The target is a CENP-V/GFA domain-containing protein from Gammaproteobacteria.

Target sequence: MHKGSCLCGAVSFRLRTEPKAVSNCHCRMCQKQHGAAFATYASLPKADLEYVSGQEQLTSYYSSEGVVRKFCSICGSNIEWSGSKKFPDWVSIAVASLDTRFDPKSVKDIHLESRACWLQKNEGQVGSDYT

Starting minibinder: GRHLSAREVRRLSRRELMEVLEELLEELAEEEDEDSHAYHMMKQIFEEALEGLREAEQGGLSEEAAEEAEEDAEDILVAIFN

Structure prediction before any mutation:
Amino acid sequence: MHKGSCLCGAVSFRLRTEPKAVSNCHCRMCQKQHGAAFATYASLPKADLEYVSGQEQLTSYYSSEGVVRKFCSICGSNIEWSGSKKFPDWVSIAVASLDTRFDPKSVKDIHLESRACWLQKNEGQVGSDYT
Amino acid sequence: GRHLSAREVRRLSRRELMEVLEELLEELAEEEDEDSHAYHMMKQIFEEALEGLREAEQGGLSEEAAEEAEEDAEDILVAIFN
Repeated sequence: MHKGSCLCGAVSFRLRTEPKAVSNCHCRMCQKQHGAAFATYASLPKADLEYVSGQEQLTSYYSSEGVVRKFCSICGSNIEWSGSKKFPDWVSIAVASLDTRFDPKSVKDIHLESRACWLQKNEGQVGSDYT
Repeated sequence: GRHLSAREVRRLSRRELMEVLEELLEELAEEEDEDSHAYHMMKQIFEEALEGLREAEQGGLSEEAAEEAEEDAEDILVAIFN
């Protein structure tokens, strides 16, 4: 079981099961949404995501293709992403919002073709030479 | 596509679990925008479950780890169909 929260603490949640997949998304939408070179998401069934407090503080942003991005209305922390038409009962959680230790078996990079140009060359797996 | 109740999913053999996951991967490649995050999310979910089952099938996991791989695949399919 994992716990997470937004920056100001108004929104808090629990994950009842281990996420089924973890990815670093380098697409331009994720870069813009997070103000970062990429966003790391952990995906699990919606039924296993439980908001403990502050769910009413979440603002939904509906981007193209039915994608819903939710963030704290007070501090702006990104919390969840959803948007699968075929699998609508799945959700992705921003891993940076987790407060408990999270050690996934693997992390995949997706949309590397859009990788931020300010990142130095990355010739290997996580932990490779940066700079 | 195929629909399976939770009870039906829990009765599937390891090989049947692998077959259902392979079918879902094929459907995903045909029905979702390959540029979308949703496509990549679901692809990763199915592929990692399938990798665990393939390793169990080849005898590369402890009995406990093989049981975990099967249970994880079942949980994924229950969530998909129910």

Nothing was measured at the bench; all structures and effects on binding are a model's predictions.

Introducing E32M+A79K into the binder left its predicted affinity about the same, so the starting design stayed. In a binder loop, Glu32 had hydrogen-bonded to the backbone of target Lys86, whereas methionine found no lasting partner. On helix 4, Lys79 lay against target Pro45 and Trp90, as alanine had.

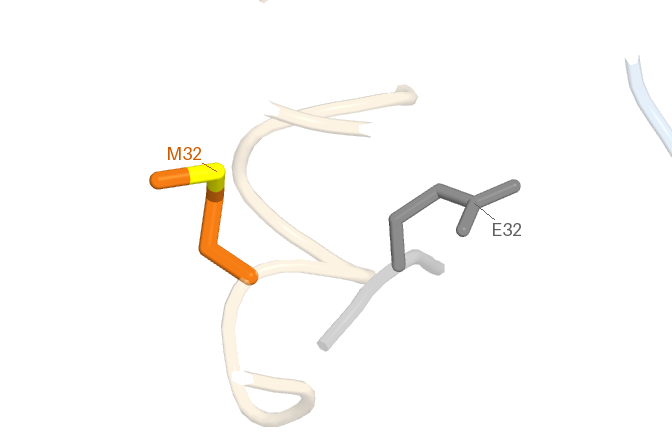
E32M, with the old binder overlaid on the new pose: old side chains are gray, new ones orange and target residues blue, though none is near enough to appear here. Only one of the repeated predictions is pictured each time, with dashes for its possible hydrogen bonds; the description keeps to bonds found in a majority of the models.

V9I+F46Y seemed not to matter for predicted binding and was set aside. Binder position 9, on helix 1, had no stable target contact with either side chain. On helix 3, Tyr46 lost phenylalanine's contact with target Phe87, suggesting that this contact was dispensable.

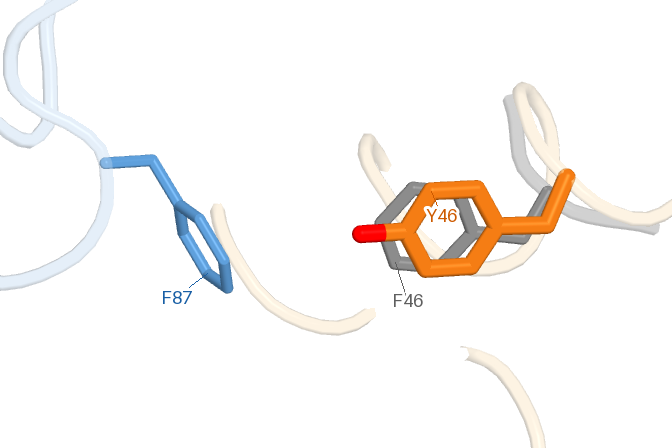
F46Y beside target Phe87.

For M41I+I76E, the computed binding outlook was negative. Binder Met41 on helix 3 had touched target Ser43, and Ile76 on helix 4 had rested against target Lys20 and Trp90. The mutant could not be placed reliably. Burying a charge beside the tryptophan may have been costly, but either mutation could have been responsible.

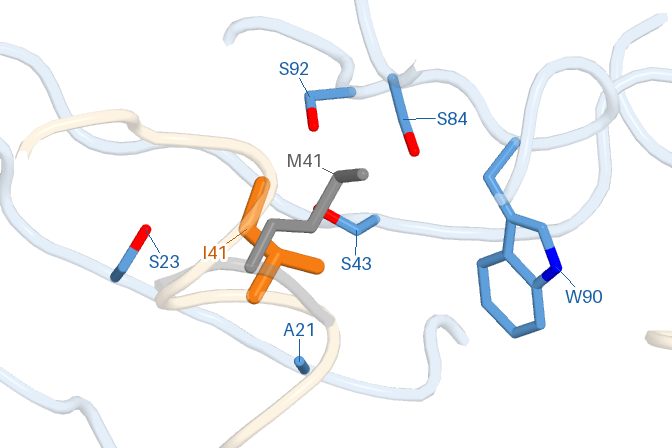
M41I with target residues including Ser43 and Trp90.

The E31Q+A79F mutant was dropped, with weaker binding predicted. On binder helix 2, Gln31 only grazed target Lys86, where glutamate had formed a salt bridge. Binder Phe79 still met target Pro45 and Trp90. The lost charge or the bulky ring could explain the decline.

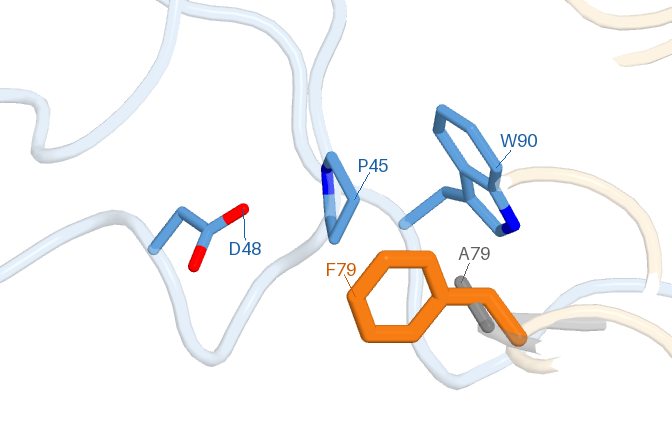
A79F with target Pro45, Asp48 and Trp90.

Introducing I76Y lowered the binder's predicted affinity. Tyrosine kept isoleucine's target partners, Lys20 and Trp90, but binder Ile45 lost contact with that lysine, and polar links to target Lys86 disappeared. Position 76 probably suited a compact aliphatic side chain better than a large ring.

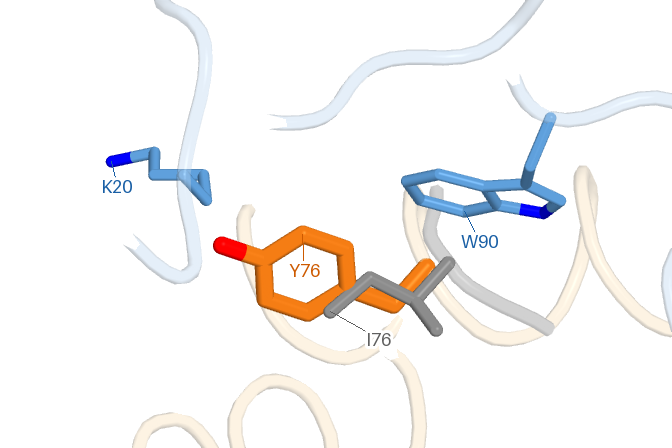
I76Y with target Lys20 and Trp90.

D75E appeared to make little difference to modelled binding and was not kept. The longer glutamate on binder helix 4 formed a salt bridge with target Lys20, which aspartate had scarcely reached. Such bridges often gain little, because both charges must give up favorable interactions with water.

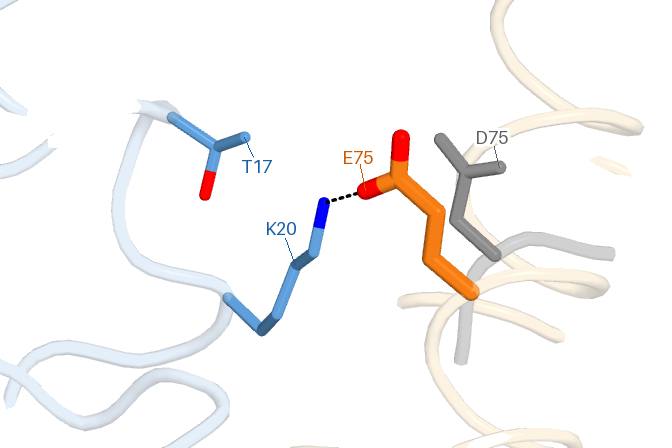
D75E with target Thr17 and Lys20.

The predicted binding outlook for M41W was unfavorable. Tryptophan retained the contact with target Ser43 and added target Trp81, while binder His37 lost target Tyr41. The rigid ring may have fitted this stretch of helix 3 less well than flexible methionine.

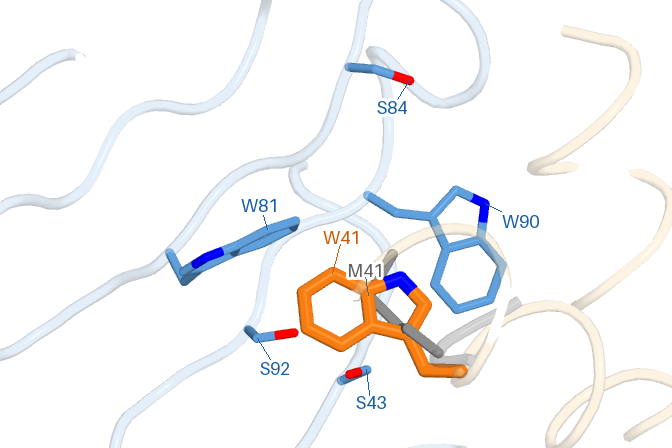
M41W with target residues including Ser43, Trp81 and Trp90.

The A38F+M42I mutant was expected to bind worse and was discarded. On binder helix 3, Ala38 had sat against target Trp81 and Ser84, and Met42 against target Phe87 and Trp90. Crowding at the small alanine's site was plausible, but no dependable arrangement emerged to show it.

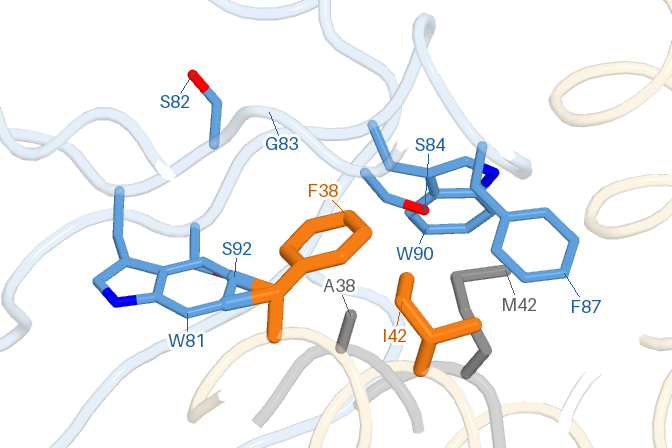
A38F+M42I with target residues including Trp81, Ser84, Phe87 and Trp90.

Introducing H37V+M42A also reduced predicted affinity. His37, on binder helix 3, had touched target Tyr41, Trp81 and Ile110. Shortening binder Met42 may have left target Phe87 and Trp90 poorly covered, although the mutant's placement was uncertain and neither mutation was isolated.

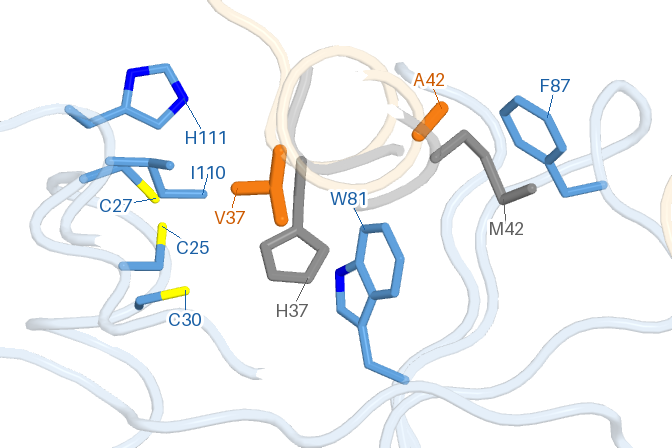
H37V+M42A with target residues including Trp81, Phe87 and Ile110.

Q44V+I45D seemed to hurt predicted binding severely. On binder helix 3, Gln44 had contacted target Ala21 and Lys108 and hydrogen-bonded to the backbone of target Val22, while Ile45 had leaned on target Lys20 and Trp90. Valine's side chain cannot hydrogen-bond, and aspartate is costly to bury. Either could have mattered, but the modelled complex was too uncertain to tell.

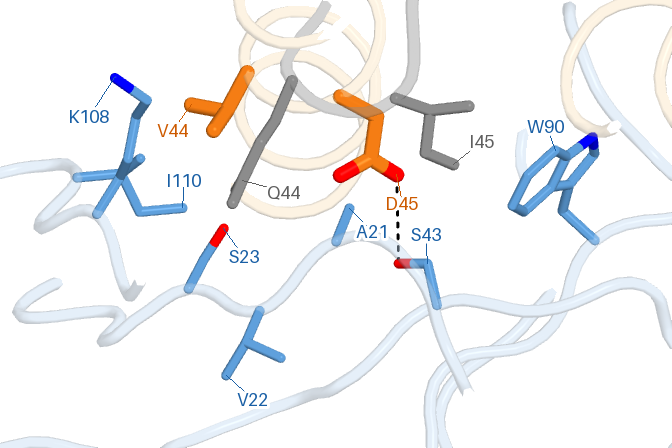
Q44V+I45D with target residues including Ala21, Val22, Trp90 and Lys108.

For D72N+A79V, the computed binding outlook was strongly positive, and this became the best design so far. On binder helix 4, Asn72 replaced a salt bridge to target Lys20 with a hydrogen bond. Binder Val79 stayed against target Pro45 and Trp90, and binder Met41 now reached that tryptophan too. Valine may have filled the hydrophobic patch better than alanine, though the credit belonged to the pair. Binder Glu27 and Glu32 lost polar links to target Lys86, as in both neutral and poorer mutants, so those links seemed not to be decisive.

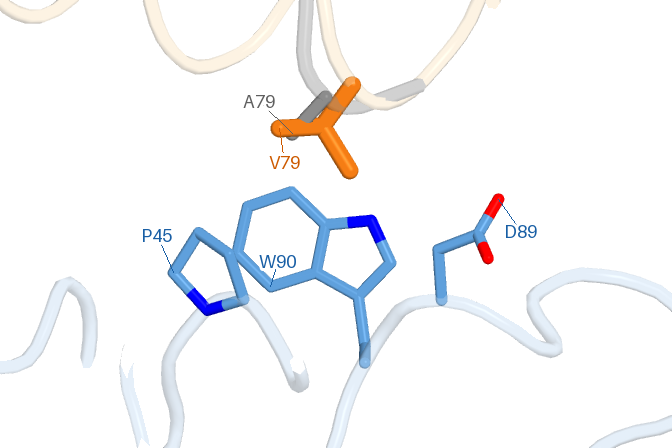
A79V with target Pro45, Asp89 and Trp90.

The Q44S+A65E mutant was a keeper, predicted to bind better still, and both mutations were carried forward. Binder Ser44 traded glutamine's contacts for a hydrogen bond to target Ser23. Binder His37, Met41 and Ile45 gained target Cys27, Trp81 and Ser43, respectively, although His37 lost target Tyr41 and binder Ile80 lost target Phe87. The smaller serine perhaps let helix 3 settle more closely. Position 65 on helix 4 had no consistent target partner before or after, but an indirect contribution remained possible.

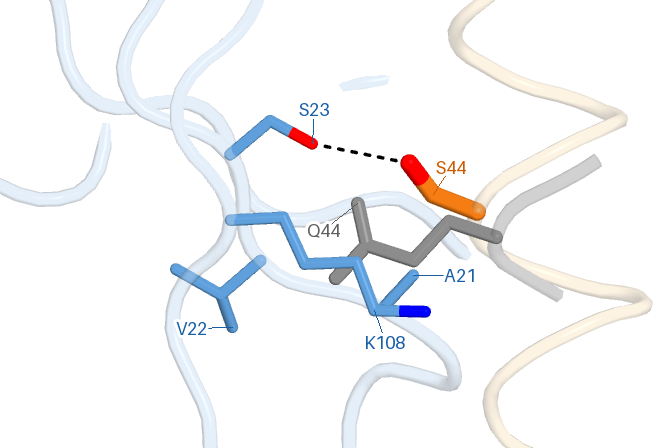
Q44S with target Ala21, Val22, Ser23 and Lys108.

Introducing M42W+V79H into the best design so far sharply lowered its predicted affinity. Both rings kept their predecessors' target partners: Phe87 and Trp90 for position 42, Pro45 and Trp90 for position 79. However, binder Leu28 lost target Phe87 and binder Met41 lost target Trp90. The added bulk may have disturbed neighboring packing more than new contacts elsewhere could repay.

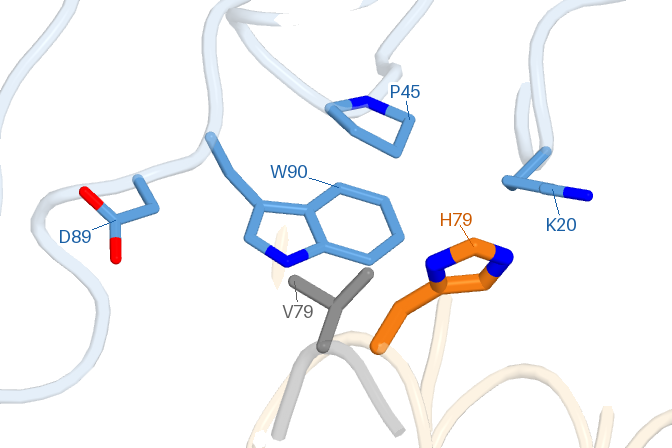
V79H with target Lys20, Pro45, Asp89 and Trp90.

E48Q+V79Q appeared to weaken modelled binding. On binder helix 3, Glu48 had only brushed the target, whereas glutamine contacted target Ala21 and hydrogen-bonded to the backbone of target Val22. Binder Gln79 remained on target Pro45 and Trp90. The contacts alone did not explain the decline, though a polar amide may have suited that patch less well than valine.

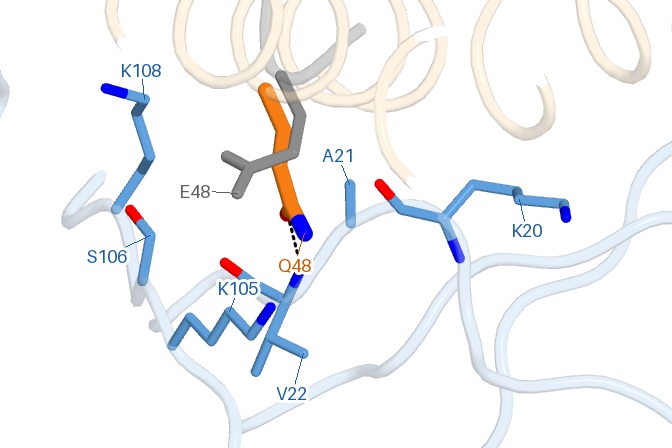
E48Q with target residues including Ala21, Val22 and Ser106.

The predicted binding outlook for I45L+N72S was strongly negative. Binder Leu45 kept target Lys20 and Trp90 but exchanged target Ser43 for Ala21, and binder Ser72 lost the hydrogen bond to that lysine. Isoleucine's shape, asparagine's reach or both probably mattered, and new salt bridges elsewhere did not compensate.

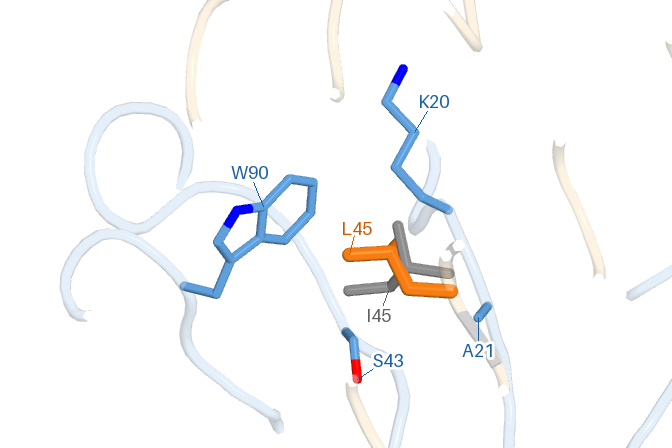
I45L with target Lys20, Ala21, Ser43 and Trp90.

The H37G mutant was kept, with tighter binding predicted, and became the best design so far. Histidine had lain against target Cys25, Cys27 and Trp81, whereas glycine only skimmed the tryptophan. Losing contacts did not explain the gain; perhaps histidine had fitted awkwardly, or glycine eased the backbone near the start of helix 3. The earlier valine here had come with M42A, so it offered no clean comparison.

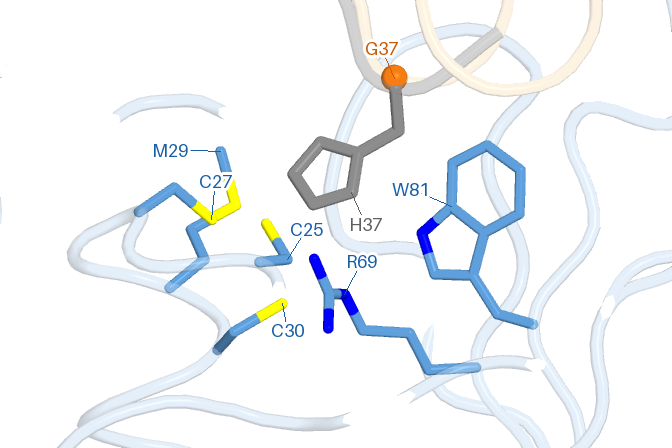
H37G with target residues including Cys25, Cys27 and Trp81.

Introducing E48L lowered predicted affinity, so glutamate stayed. In the best design so far, Glu48 hydrogen-bonded to target Ser106, whereas leucine made only glancing contact with target Lys20, Ala21 and Ser106. Binder Glu32 also lost its hold on target Lys86 and Phe87. Leucine apparently gave up a polar interaction without finding useful packing.

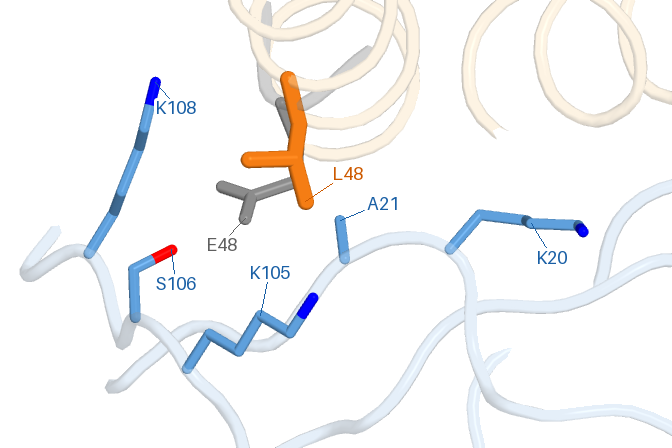
E48L with target residues including Lys20, Ala21 and Ser106.

The best design overall carried H37G+Q44S+A65E+D72N+A79V. It had a confidently modelled interface and was predicted to bind far better than the start.

Final sequence: GRHLSAREVRRLSRRELMEVLEELLEELAEEEDEDSGAYHMMKSIFEEALEGLREAEQGGLSEEEAEEAEENAEDILVVIFN

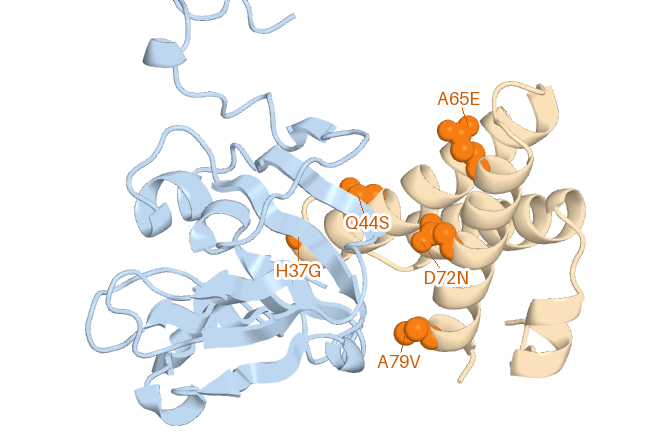
The whole final complex, with the target pale blue, the binder pale orange and side chains that differ from the start as orange spheres.

The predictions favored a binder that covered target Trp90, Phe87 and Pro45 with closely fitting, nonaromatic hydrophobic side chains. Binder Met41, Met42 and Ile45 on helix 3 and Ile76, Val79 and Ile80 on helix 4 carried this interface, supported by Leu28 and Ala38. Nearby, they favored glycine at binder position 37 and hydrogen bonds from binder Ser44, Glu48 and Asn72 to target Ser23, Ser106 and Lys20, respectively. The benefits of Ser44, Asn72 and Val79 were seen only in paired mutations.

The clearest things to avoid were large rings at binder positions 41 and 76 and leucine at 48. Paired mutations also argued, less directly, against rings at 38, 42 and 79, acidic residues at 45 and 76, and even conservative changes at 45 and 72 together. Across these predictions, side-chain fit appeared to matter more than an extra salt bridge.